Editing an antibody against a Parachlamydiaceae monooxygenase

The antibody covers a largely helical surface near the C-terminus of a putative antibiotic biosynthesis monooxygenase from Parachlamydiaceae, along with neighboring loops and a bit of strand. All the structures and binding effects here come from computation, with nothing measured.

Target: MLTVIAKITARQDQVLATKEVLENLVASTLKEEGCRSYELYESIEEKNVFIFHEEWESKELLDRHLASKHIADFVERSHELLAKPVEIDLLKKV

Starting antibody Fv: VH: QVQLKESGPGLVAPSQSLSITCTVSGFSLLAALFNWVRQPPEKGLEWLGMIRGNGSTSYNSALKSRLSITKDNSKSQVFLKMNSLQTDDTARYYCAMFEIFRWLTYWGQGTLVTVSA VL: NIMMTQSPSSLAVSAGEKVTMSCKSSQSKGKGKPLDGYLAWYQQKPGQSPKLLIYWGEERNSGVPDRFTGSGSGTDFTLTINSVQTEDLAVYYCHQEHGPNTFGGGTKLEIK

Folding the sequences together gives this model.
């Protein structure tokens, strides 16, 4: 079991567009092999910040997700939507 | 640890084709973007092209007709093919990798290719 | 392709001095798209492969000293070395990832 935390900071004028793209990612990702959960959060205090909390069966299945078309499409658009790179942590439960 | 190593022919005759292999260890090809970059002796860096985790490619528009980038995920190898070489294609050829969400950059040591009659 | 113009082509400073170098993109003309998310800086020391210093215009890569700062937006970007060290002798390249990638021509930094 592999836990992923991803922090996504939208450009101030791209918050709604970013939210829509991220919601579509949730829908696509929940269909993937090895995805145990894929939850999107909106920061209460920072309106342009979103958090993914993800659970994957293995690193290999996460890597397949990262090679998916919907992730490739997101990566290409992220340069226009985000104020900074996605900040990601790979975690193991203690 | 991630390591990249280029393997190429060293010397190539004009009008022939170049094939270079980048062998990757310590990381999955699915989660990375691979770039080919060359540097002529005592000159600057020139981007040649890239291949994404999903296999899609992008190329330097000035060189696109002569370039092909492919990979074999099971062998952890990325390939550069360049056709119709001329002497001004003499350069050190690098492969370089970006980890898609961690923005780590790894470069190989490069392999020198000399185009000479 | 987007053209990246770096200036100066070379400079020499004493250790401890502040250095600023410029990278300008040709894409400013009528398109208006920011390059901030596409801009990186690389350091190439003599005889070595390039190393990533800055990406996304201003984000320092892991292990890069605080003396290196990326700034700018749109089409005008700056790399600053706040207090140059002798090991900073290198050529510095900017690089953009919007569409076909391009490198700038480089700025050679020498230490007096």
């Amino acid at each position: 079991m592999l836990t992923v935390i991803a922090k996504i900071t939208a450009r101030q004028d791209q918050v709604l567009a970013t939210k829509e793209v991220l919601e579509n990612l949730v829908a696509s990702t929940l269909k993937e092999e090895g995805c145990r959960s894929y939850e999107l959060y909106e920061s209460i205090e920072e309106k342009n910040v979103f958090i993914f909390h993800e659970e994957w069966e293995s690193k290999e299945l996460l890597d397949r997700h990262l090679a998916s078309k919907h992730i490739a499409d997101f990566v290409e658009r992220s340069h226009e939507l985000l104020a900074k790179p996605v900040e990601i942590d790979l975690l193991k439960k203690v | 640890q991630v390591q990249l190593k280029e393997s190429g022919p060293g010397l190539v005759a004009p009008s022939q084709s170049l094939s270079i292999t980048c062998t990757v260890s310590g990381f999955s090809l699915l989660a990375a973007l691979f770039n080919w970059v060359r540097q002529p002796p005592e000159k600057g860096l020139e981007w040649l092209g890239m291949i994404r985790g999903n296999g899609s490619t992008s190329y330097n528009s000035a060189l696109k007709s002569r370039l092909s980038i492919t990979k074999d995920n099971s062998k952890s190898q990325v390939f550069l093919k360049m056709n119709s070489l001329q002497t001004d294609d003499t350069a050190r050829y690098y492969c370089a990798m970006f980890e898609i969400f961690r923005w780590l950059t790894y470069w190989g040591q490069g392999t020198l290719v000399t185009v000479s009659a | 392709n987007i053209m990246m113009t770096q200036s100066p082509s070379s400079l020499a400073v004493s250790a401890g001095e502040k250095v600023t170098m410029s990278c300008k993109s040709s894409q400013s003309k009528g398109k208006g798209k920011p390059l901030d998310g596409y801009l990186a800086w690389y350091q190439q020391k003599p005889g070595q492969s390039p190393k990533l210093l800055i990406y996304w215009g201003e984000e320092r890569n892991s292990g890069v000293p605080d003396r290196f700062t990326g700034s700018g937006s749109g089409t005008d970007f700056t790399l600053t070395i706040n207090s140059v060290q002798t090991e900073d002798l290198a050529v510095y390249y900017c690089h953009q990832e919007h569409g076909p990638n391009t490198f700038g021509g480089g700025t050679k930094l020498e230490i007096k």

Binder residues are marked HC (heavy chain) or LC (light chain), and unmarked residues belong to the target. Numbering is sequential along each chain. Each candidate is built on and compared with the incumbent, the best design so far.

Q: HC N54 grazes A67 and A72, HC S58 has no steady contact, and LC E59 packs on P85. What does HC N54D/S58Y with LC E59Y do?

A: It is predicted to bind more tightly and becomes the incumbent. HC D54 makes a backbone hydrogen bond with A67, HC Y58 hydrogen-bonds to E76, and LC Y59 covers K84 and P85. HC R52 also gains a salt bridge with E76. The tyrosines plausibly add reach and packing surface, though no edit is isolated.

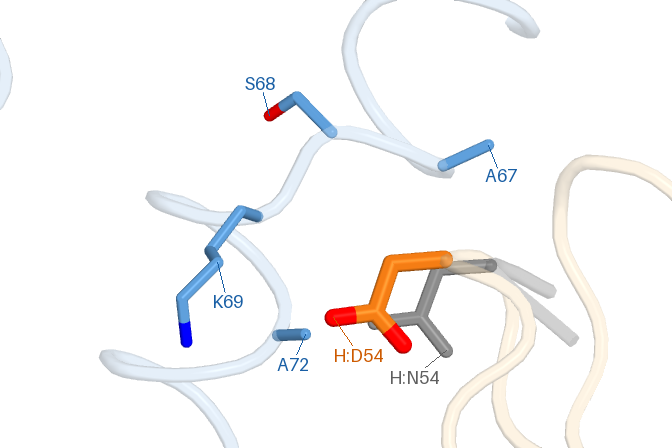
HC N54D near A67, K69 and A72, with the old side chain gray, the new one orange and target residues blue. Dashes in these pictures mark polar contacts in a single prediction; the discussion ignores those that don't recur across predictions.

Q: HC R52 holds that salt bridge, LC Y55 rests on P85, and LC E97 brushes H79. How does HC R52Y with LC Y55V/E97F fare?

A: It ranks lower. The pose shifts, HC Y52 lies against A72, and neither LC replacement holds a contact. New contacts elsewhere apparently cannot repay the lost charge pair and ring packing.

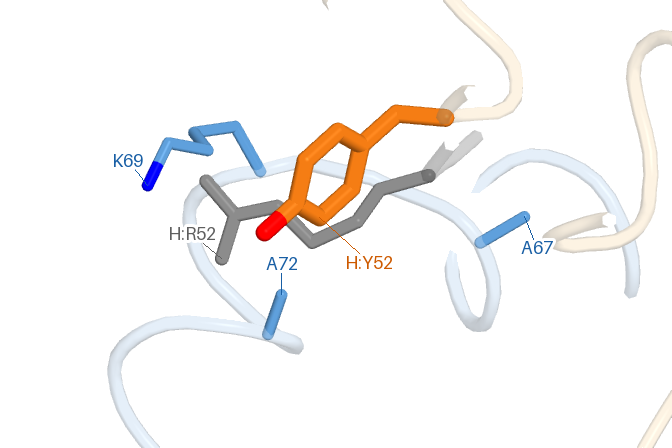
HC R52Y with A67, K69 and A72, the two binders overlaid.

Q: HC F101 sits among L66, I71, F74, V75, V86 and I88. The LC G37 backbone hydrogen-bonds to H79, and LC Y59 covers K84 and P85. What about HC F101R with LC G37D/Y59F?

A: Predicted binding is far weaker, and the antibody cannot be placed with confidence. Burying a charged arginine in such a greasy patch is the likeliest problem, though there are no reliable contacts to check.

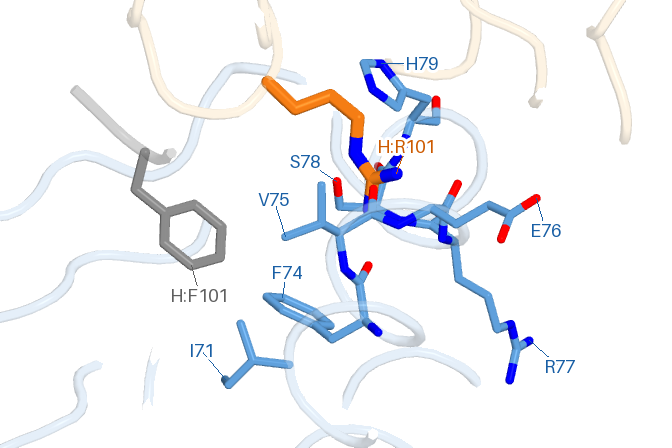
HC F101R overlaid on the incumbent's pose, near I71, F74 and V75.

Q: HC A31 touches L66, HC R52 pairs with E76, and the LC D36 backbone hydrogen-bonds to R11. What follows from HC A31Y/R52K with LC D36L?

A: This is a much poorer predicted binder. HC Y31 reaches D63 as well as L66, but HC K52 only grazes E76 and LC L36 loses R11. Positive charge alone may not replace arginine's longer reach and forked tip.

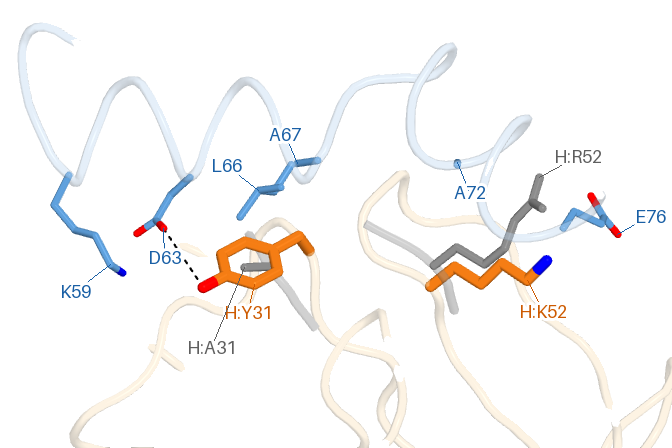
HC A31Y/R52K with D63, L66 and E76.

Q: HC F101 occupies the hydrophobic patch, and HC R102 skims I88 and L90. What happens with HC F101G/R102P?

A: The pair is predicted to weaken binding. Neither new residue holds on to the target, and in the shifted pose HC W103 moves from P85 to I88. Glycine has nothing to fill the patch with, and proline may reshape the loop.

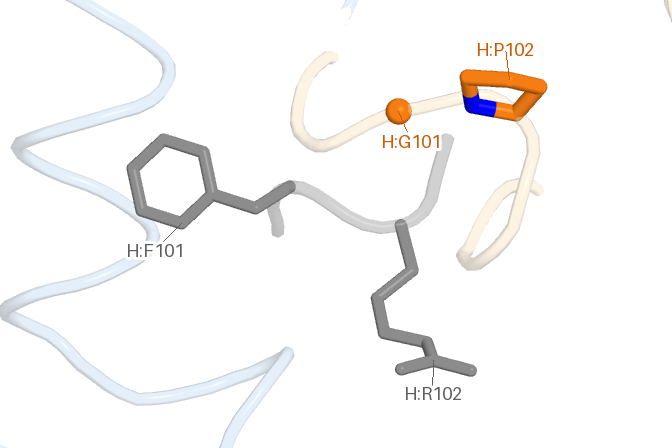
HC F101G/R102P with the two binders overlaid and no target residue close enough to draw.

Q: HC A31 touches L66, and LC Y59 lies on K84 and P85. LC Y38 packs on H79 and E80 and hydrogen-bonds to E80 and the E76 backbone. How about HC A31L with LC Y38R/Y59W?

A: The candidate ranks lower. HC L31 trades L66 for D63 and A67, while LC W59 keeps the same partners. LC R38 forms a salt bridge with E76 as HC R52 loses its own, so the arginines may be competing for one carboxylate.

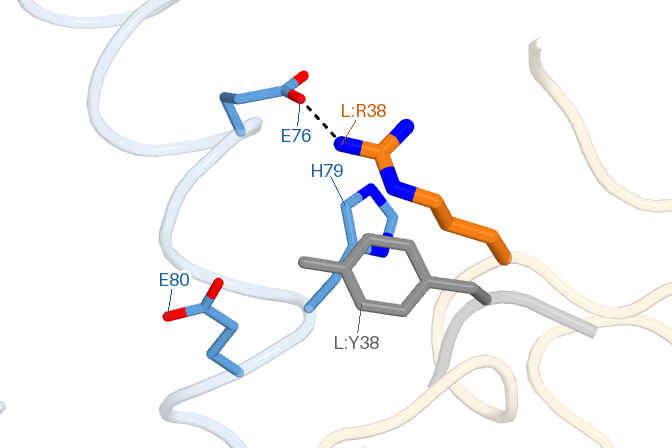
LC Y38R with E76, H79 and E80.

Q: HC G53 barely reaches A67, LC Y38 engages E76, H79 and E80, and LC H98 grazes E80. Where does HC G53W with LC Y38K/H98Y land?

A: It is predicted to bind more weakly. HC W53 packs on A67 and A72, but LC K38 keeps only H79 and LC Y98 finds no steady partner. The added bulk seems not to offset the lost hydrogen bonds.

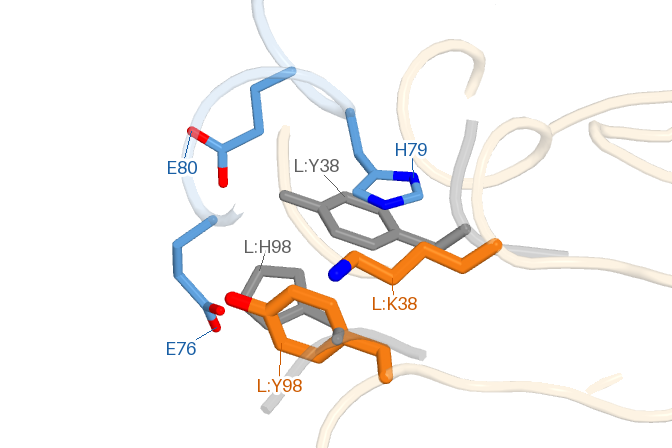
LC Y38K/H98Y with E76, H79 and E80.

Q: HC D54 bonds to the A67 backbone and packs on A72, HC Y58 bonds to E76, and LC D36 to R11. What does HC D54S/Y58P with LC D36Y do?

A: Predicted binding is weaker. All those hydrogen bonds go, as does the HC R52 salt bridge. Proline has no donor to offer E76, and the CDR-H2 loop probably loses its seating on the helix.

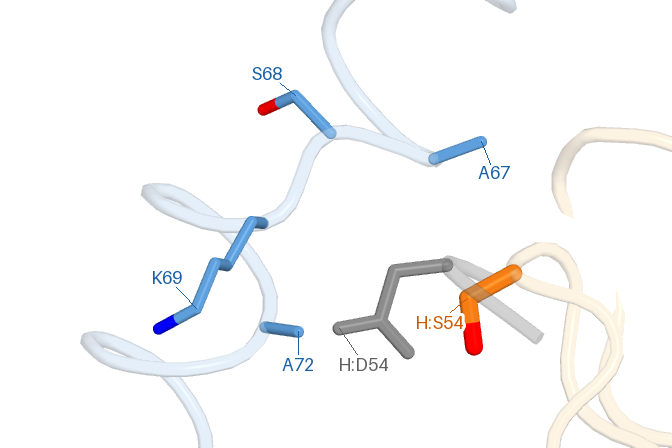
HC D54S with A67, K69 and A72.

Q: HC G53 grazes A67, HC W103 packs on P85, and LC G37 bonds to H79. What comes of HC G53R/W103Y with LC G37R?

A: It is a poorer predicted binder, with a shifted pose. HC R53 packs on A67, and HC Y103 loses contact. LC R37 reaches H79 and the L82 backbone but brings its positive charge close to R11. That repulsion and another loss of the HC R52 salt bridge are plausible costs.

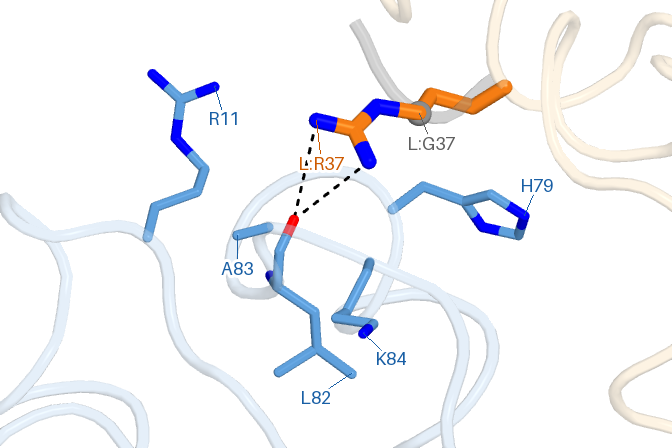
LC G37R with R11, H79 and L82.

Q: HC L30 packs on D63, HC G53 grazes A67, and LC G37 bonds to H79. How does HC L30A/G53A with LC G37N compare?

A: It ranks far lower, with no trustworthy placement on the target. Shortening HC L30 could remove support at the edge of the site, but without a pose the cause stays unclear.

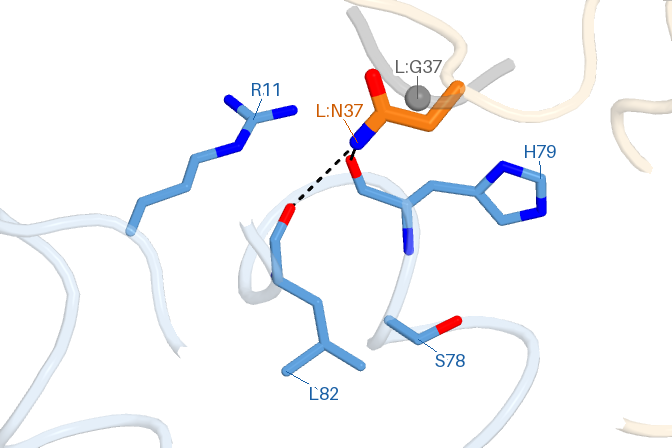
LC G37N with R11, H79 and L82.

Q: HC I100 skims L66 and V75, LC G37 bonds to H79, and LC Y38 engages E76, H79 and E80. What about HC I100L with LC G37N/Y38A?

A: Predicted binding is stronger, and this is the new incumbent. HC L100 packs on V75. LC N37 keeps the backbone bond to H79 and adds hydrogen bonds to H79 and the L82 backbone, with no charge to repel R11. LC A38 still touches H79, LC E97 joins it, and LC H98 takes over the E76 backbone. These gains may make the tyrosine dispensable. Evidently LC G37N does not sink a design in every context.

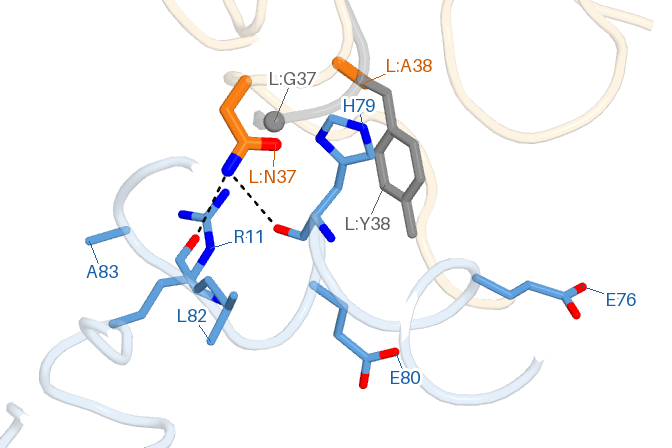
LC G37N/Y38A with R11, H79, E80 and L82.

Q: HC L33 has no steady contact, and HC G53 grazes A67. What is the effect of HC L33I/G53A?

A: The edits are predicted to weaken binding. HC A53 packs on A67 and HC I33 stays out of contact, while HC D54 loses its backbone bond and LC E97 leaves H79. The branched isoleucine may disturb nearby loops, but the edits cannot be separated.

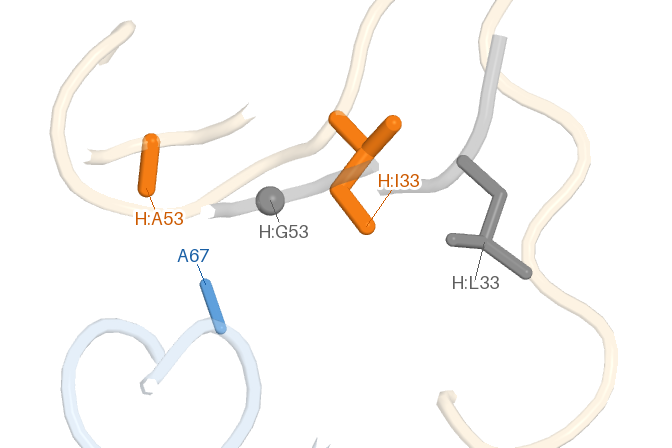
HC L33I/G53A with A67.

Q: HC D54 holds A67 and A72, HC F101 fills the hydrophobic patch, and LC L35 brushes H79 and E80. How does HC D54S/F101Y with LC L35I do?

A: It is predicted to bind much more weakly. HC S54 barely meets A67, and LC I35 loses contact. HC Y101 lies on L66, I88 and L90, having left I71, F74, V75 and V86. Its hydroxyl may be too polar or bulky for phenylalanine's seat.

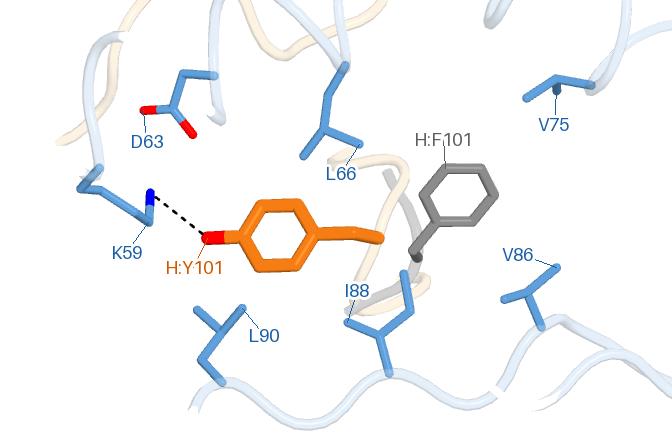
HC F101Y with L66, V75, I88 and L90.

Q: HC S28 grazes D63, HC A31 packs on D63 and L66, and HC L100 on V75. What does HC S28E/A31L/L100E bring?

A: It ranks lower. HC E28 makes no steady contact, HC L31 only skims A67, and HC E100 barely reaches V75. A carboxylate likely suits neither acidic D63 nor nonpolar V75.

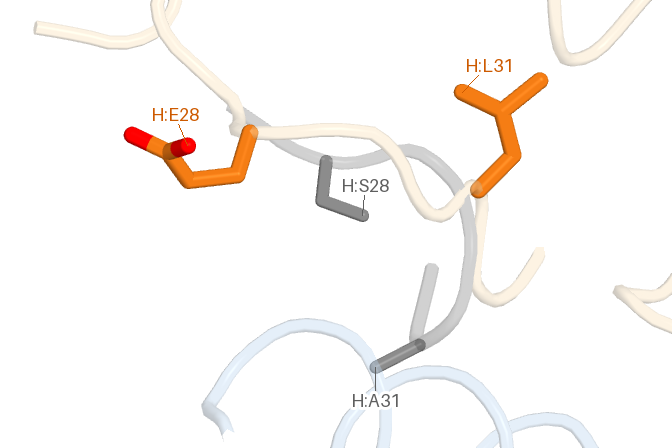
HC S28E/A31L with the two binders overlaid and no target residue close enough to draw.

Q: HC S56, HC L104 and LC K33 all lack steady target contacts. What happens with HC S56K/L104M and LC K33V?

A: This is a better predicted binder and takes over as incumbent. None of the new residues holds a contact either, so any effect is presumably indirect. HC R52 gains a salt bridge with D73, and both it and HC Y58 pack on E76, although LC H98 loses its hydrogen bond.

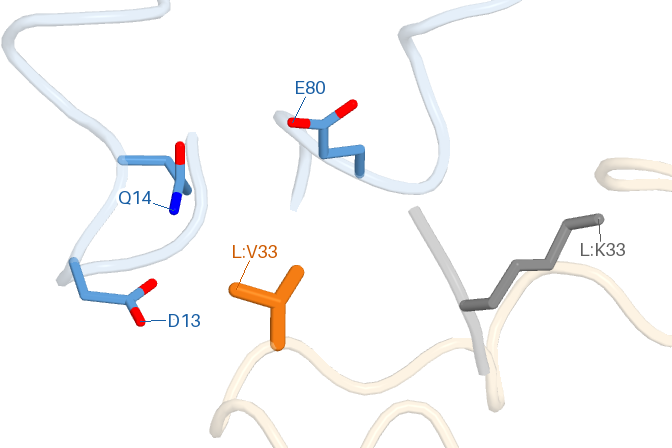
LC K33V with D13, Q14 and E80, the two binders overlaid.

Q: HC A31 touches L66, and LC Y59 packs on P85. How does HC A31T with LC Y59N fare?

A: Predicted binding is weaker. HC T31 adds D63, but LC N59 hardly touches P85, HC L30 leaves D63 and R64, and HC L100 leaves L66. Asparagine probably covers proline less well than a ring does, and threonine may crowd its neighbors.

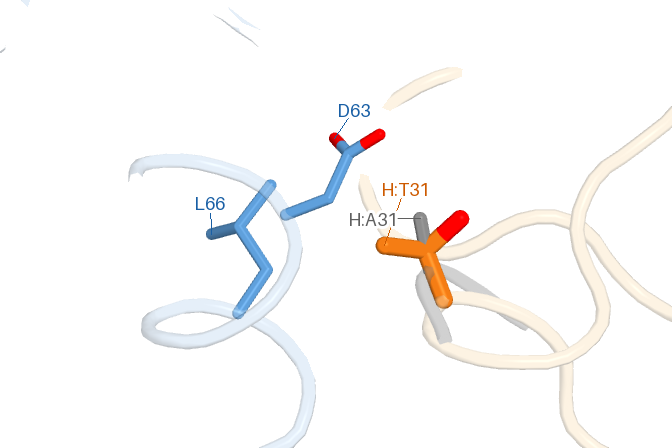
HC A31T with D63 and L66.

Q: HC G53 grazes A67, and HC W103 packs on P85. What does HC G53A/W103S do?

A: It is predicted to strengthen binding and becomes the incumbent. The HC A53 methyl group rests on A67, while HC S103 has no steady contact and HC L30 lets go of the target. These contacts do not explain the gain well. HC G53A also appears in two lower-ranked candidates, so its value may depend on its company.

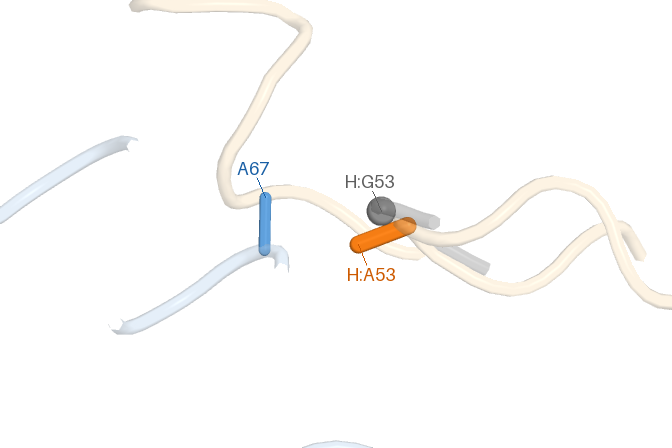
HC G53A with A67.

That design is the best overall, with a confidently modelled interface and far stronger predicted binding than the start. It carries HC G53A/N54D/S56K/S58Y/I100L/W103S/L104M and LC K33V/G37N/Y38A/E59Y.

Final antibody: VH: QVQLKESGPGLVAPSQSLSITCTVSGFSLLAALFNWVRQPPEKGLEWLGMIRADGKTYYNSALKSRLSITKDNSKSQVFLKMNSLQTDDTARYYCAMFELFRSMTYWGQGTLVTVSA VL: NIMMTQSPSSLAVSAGEKVTMSCKSSQSKGKGVPLDNALAWYQQKPGQSPKLLIYWGEYRNSGVPDRFTGSGSGTDFTLTINSVQTEDLAVYYCHQEHGPNTFGGGTKLEIK

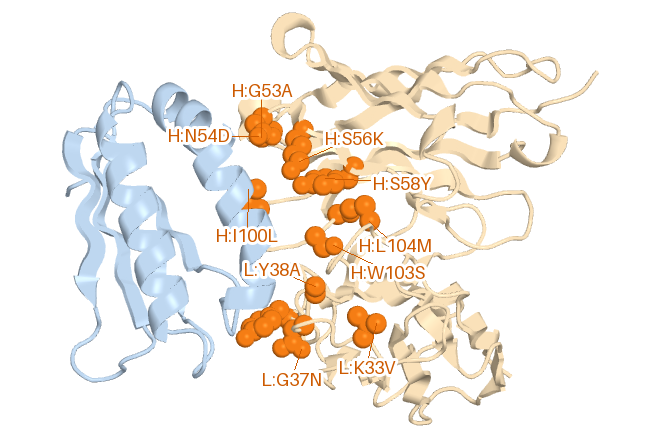
The final complex, with the target pale blue, the binder pale orange and side chains that differ from the start as orange spheres.

So what does this target want? Since edits always come in groups, these preferences are inferences. The predictions favor a nonpolar core, with phenylalanine at HC 101 against F74, V75, V86 and I88, and leucine at HC 100 against L66 and V75. They favor arginine at HC 52 for acidic D73 and E76, supported by tyrosine at HC 58 and aspartate at HC 54, which ends up beside K69. Alanine suits HC 31 and, in the final context, HC 53.

On the light chain, the predictions favor aromatic rings at LC 55, 56 and 59 over the K84 and P85 loop, and aspartate at LC 36, whose backbone bonds to R11. Near H79, they favor neutral asparagine at LC 37 together with alanine at LC 38.

They disfavor charge at HC 100 or 101, glycine or tyrosine in place of that phenylalanine, anything tried that is larger than alanine at HC 31 or 53, and positive charge at LC 37 or 38. An added contact is a poor guide on its own, particularly when it comes at the expense of the hydrophobic core or the salt bridge to E76.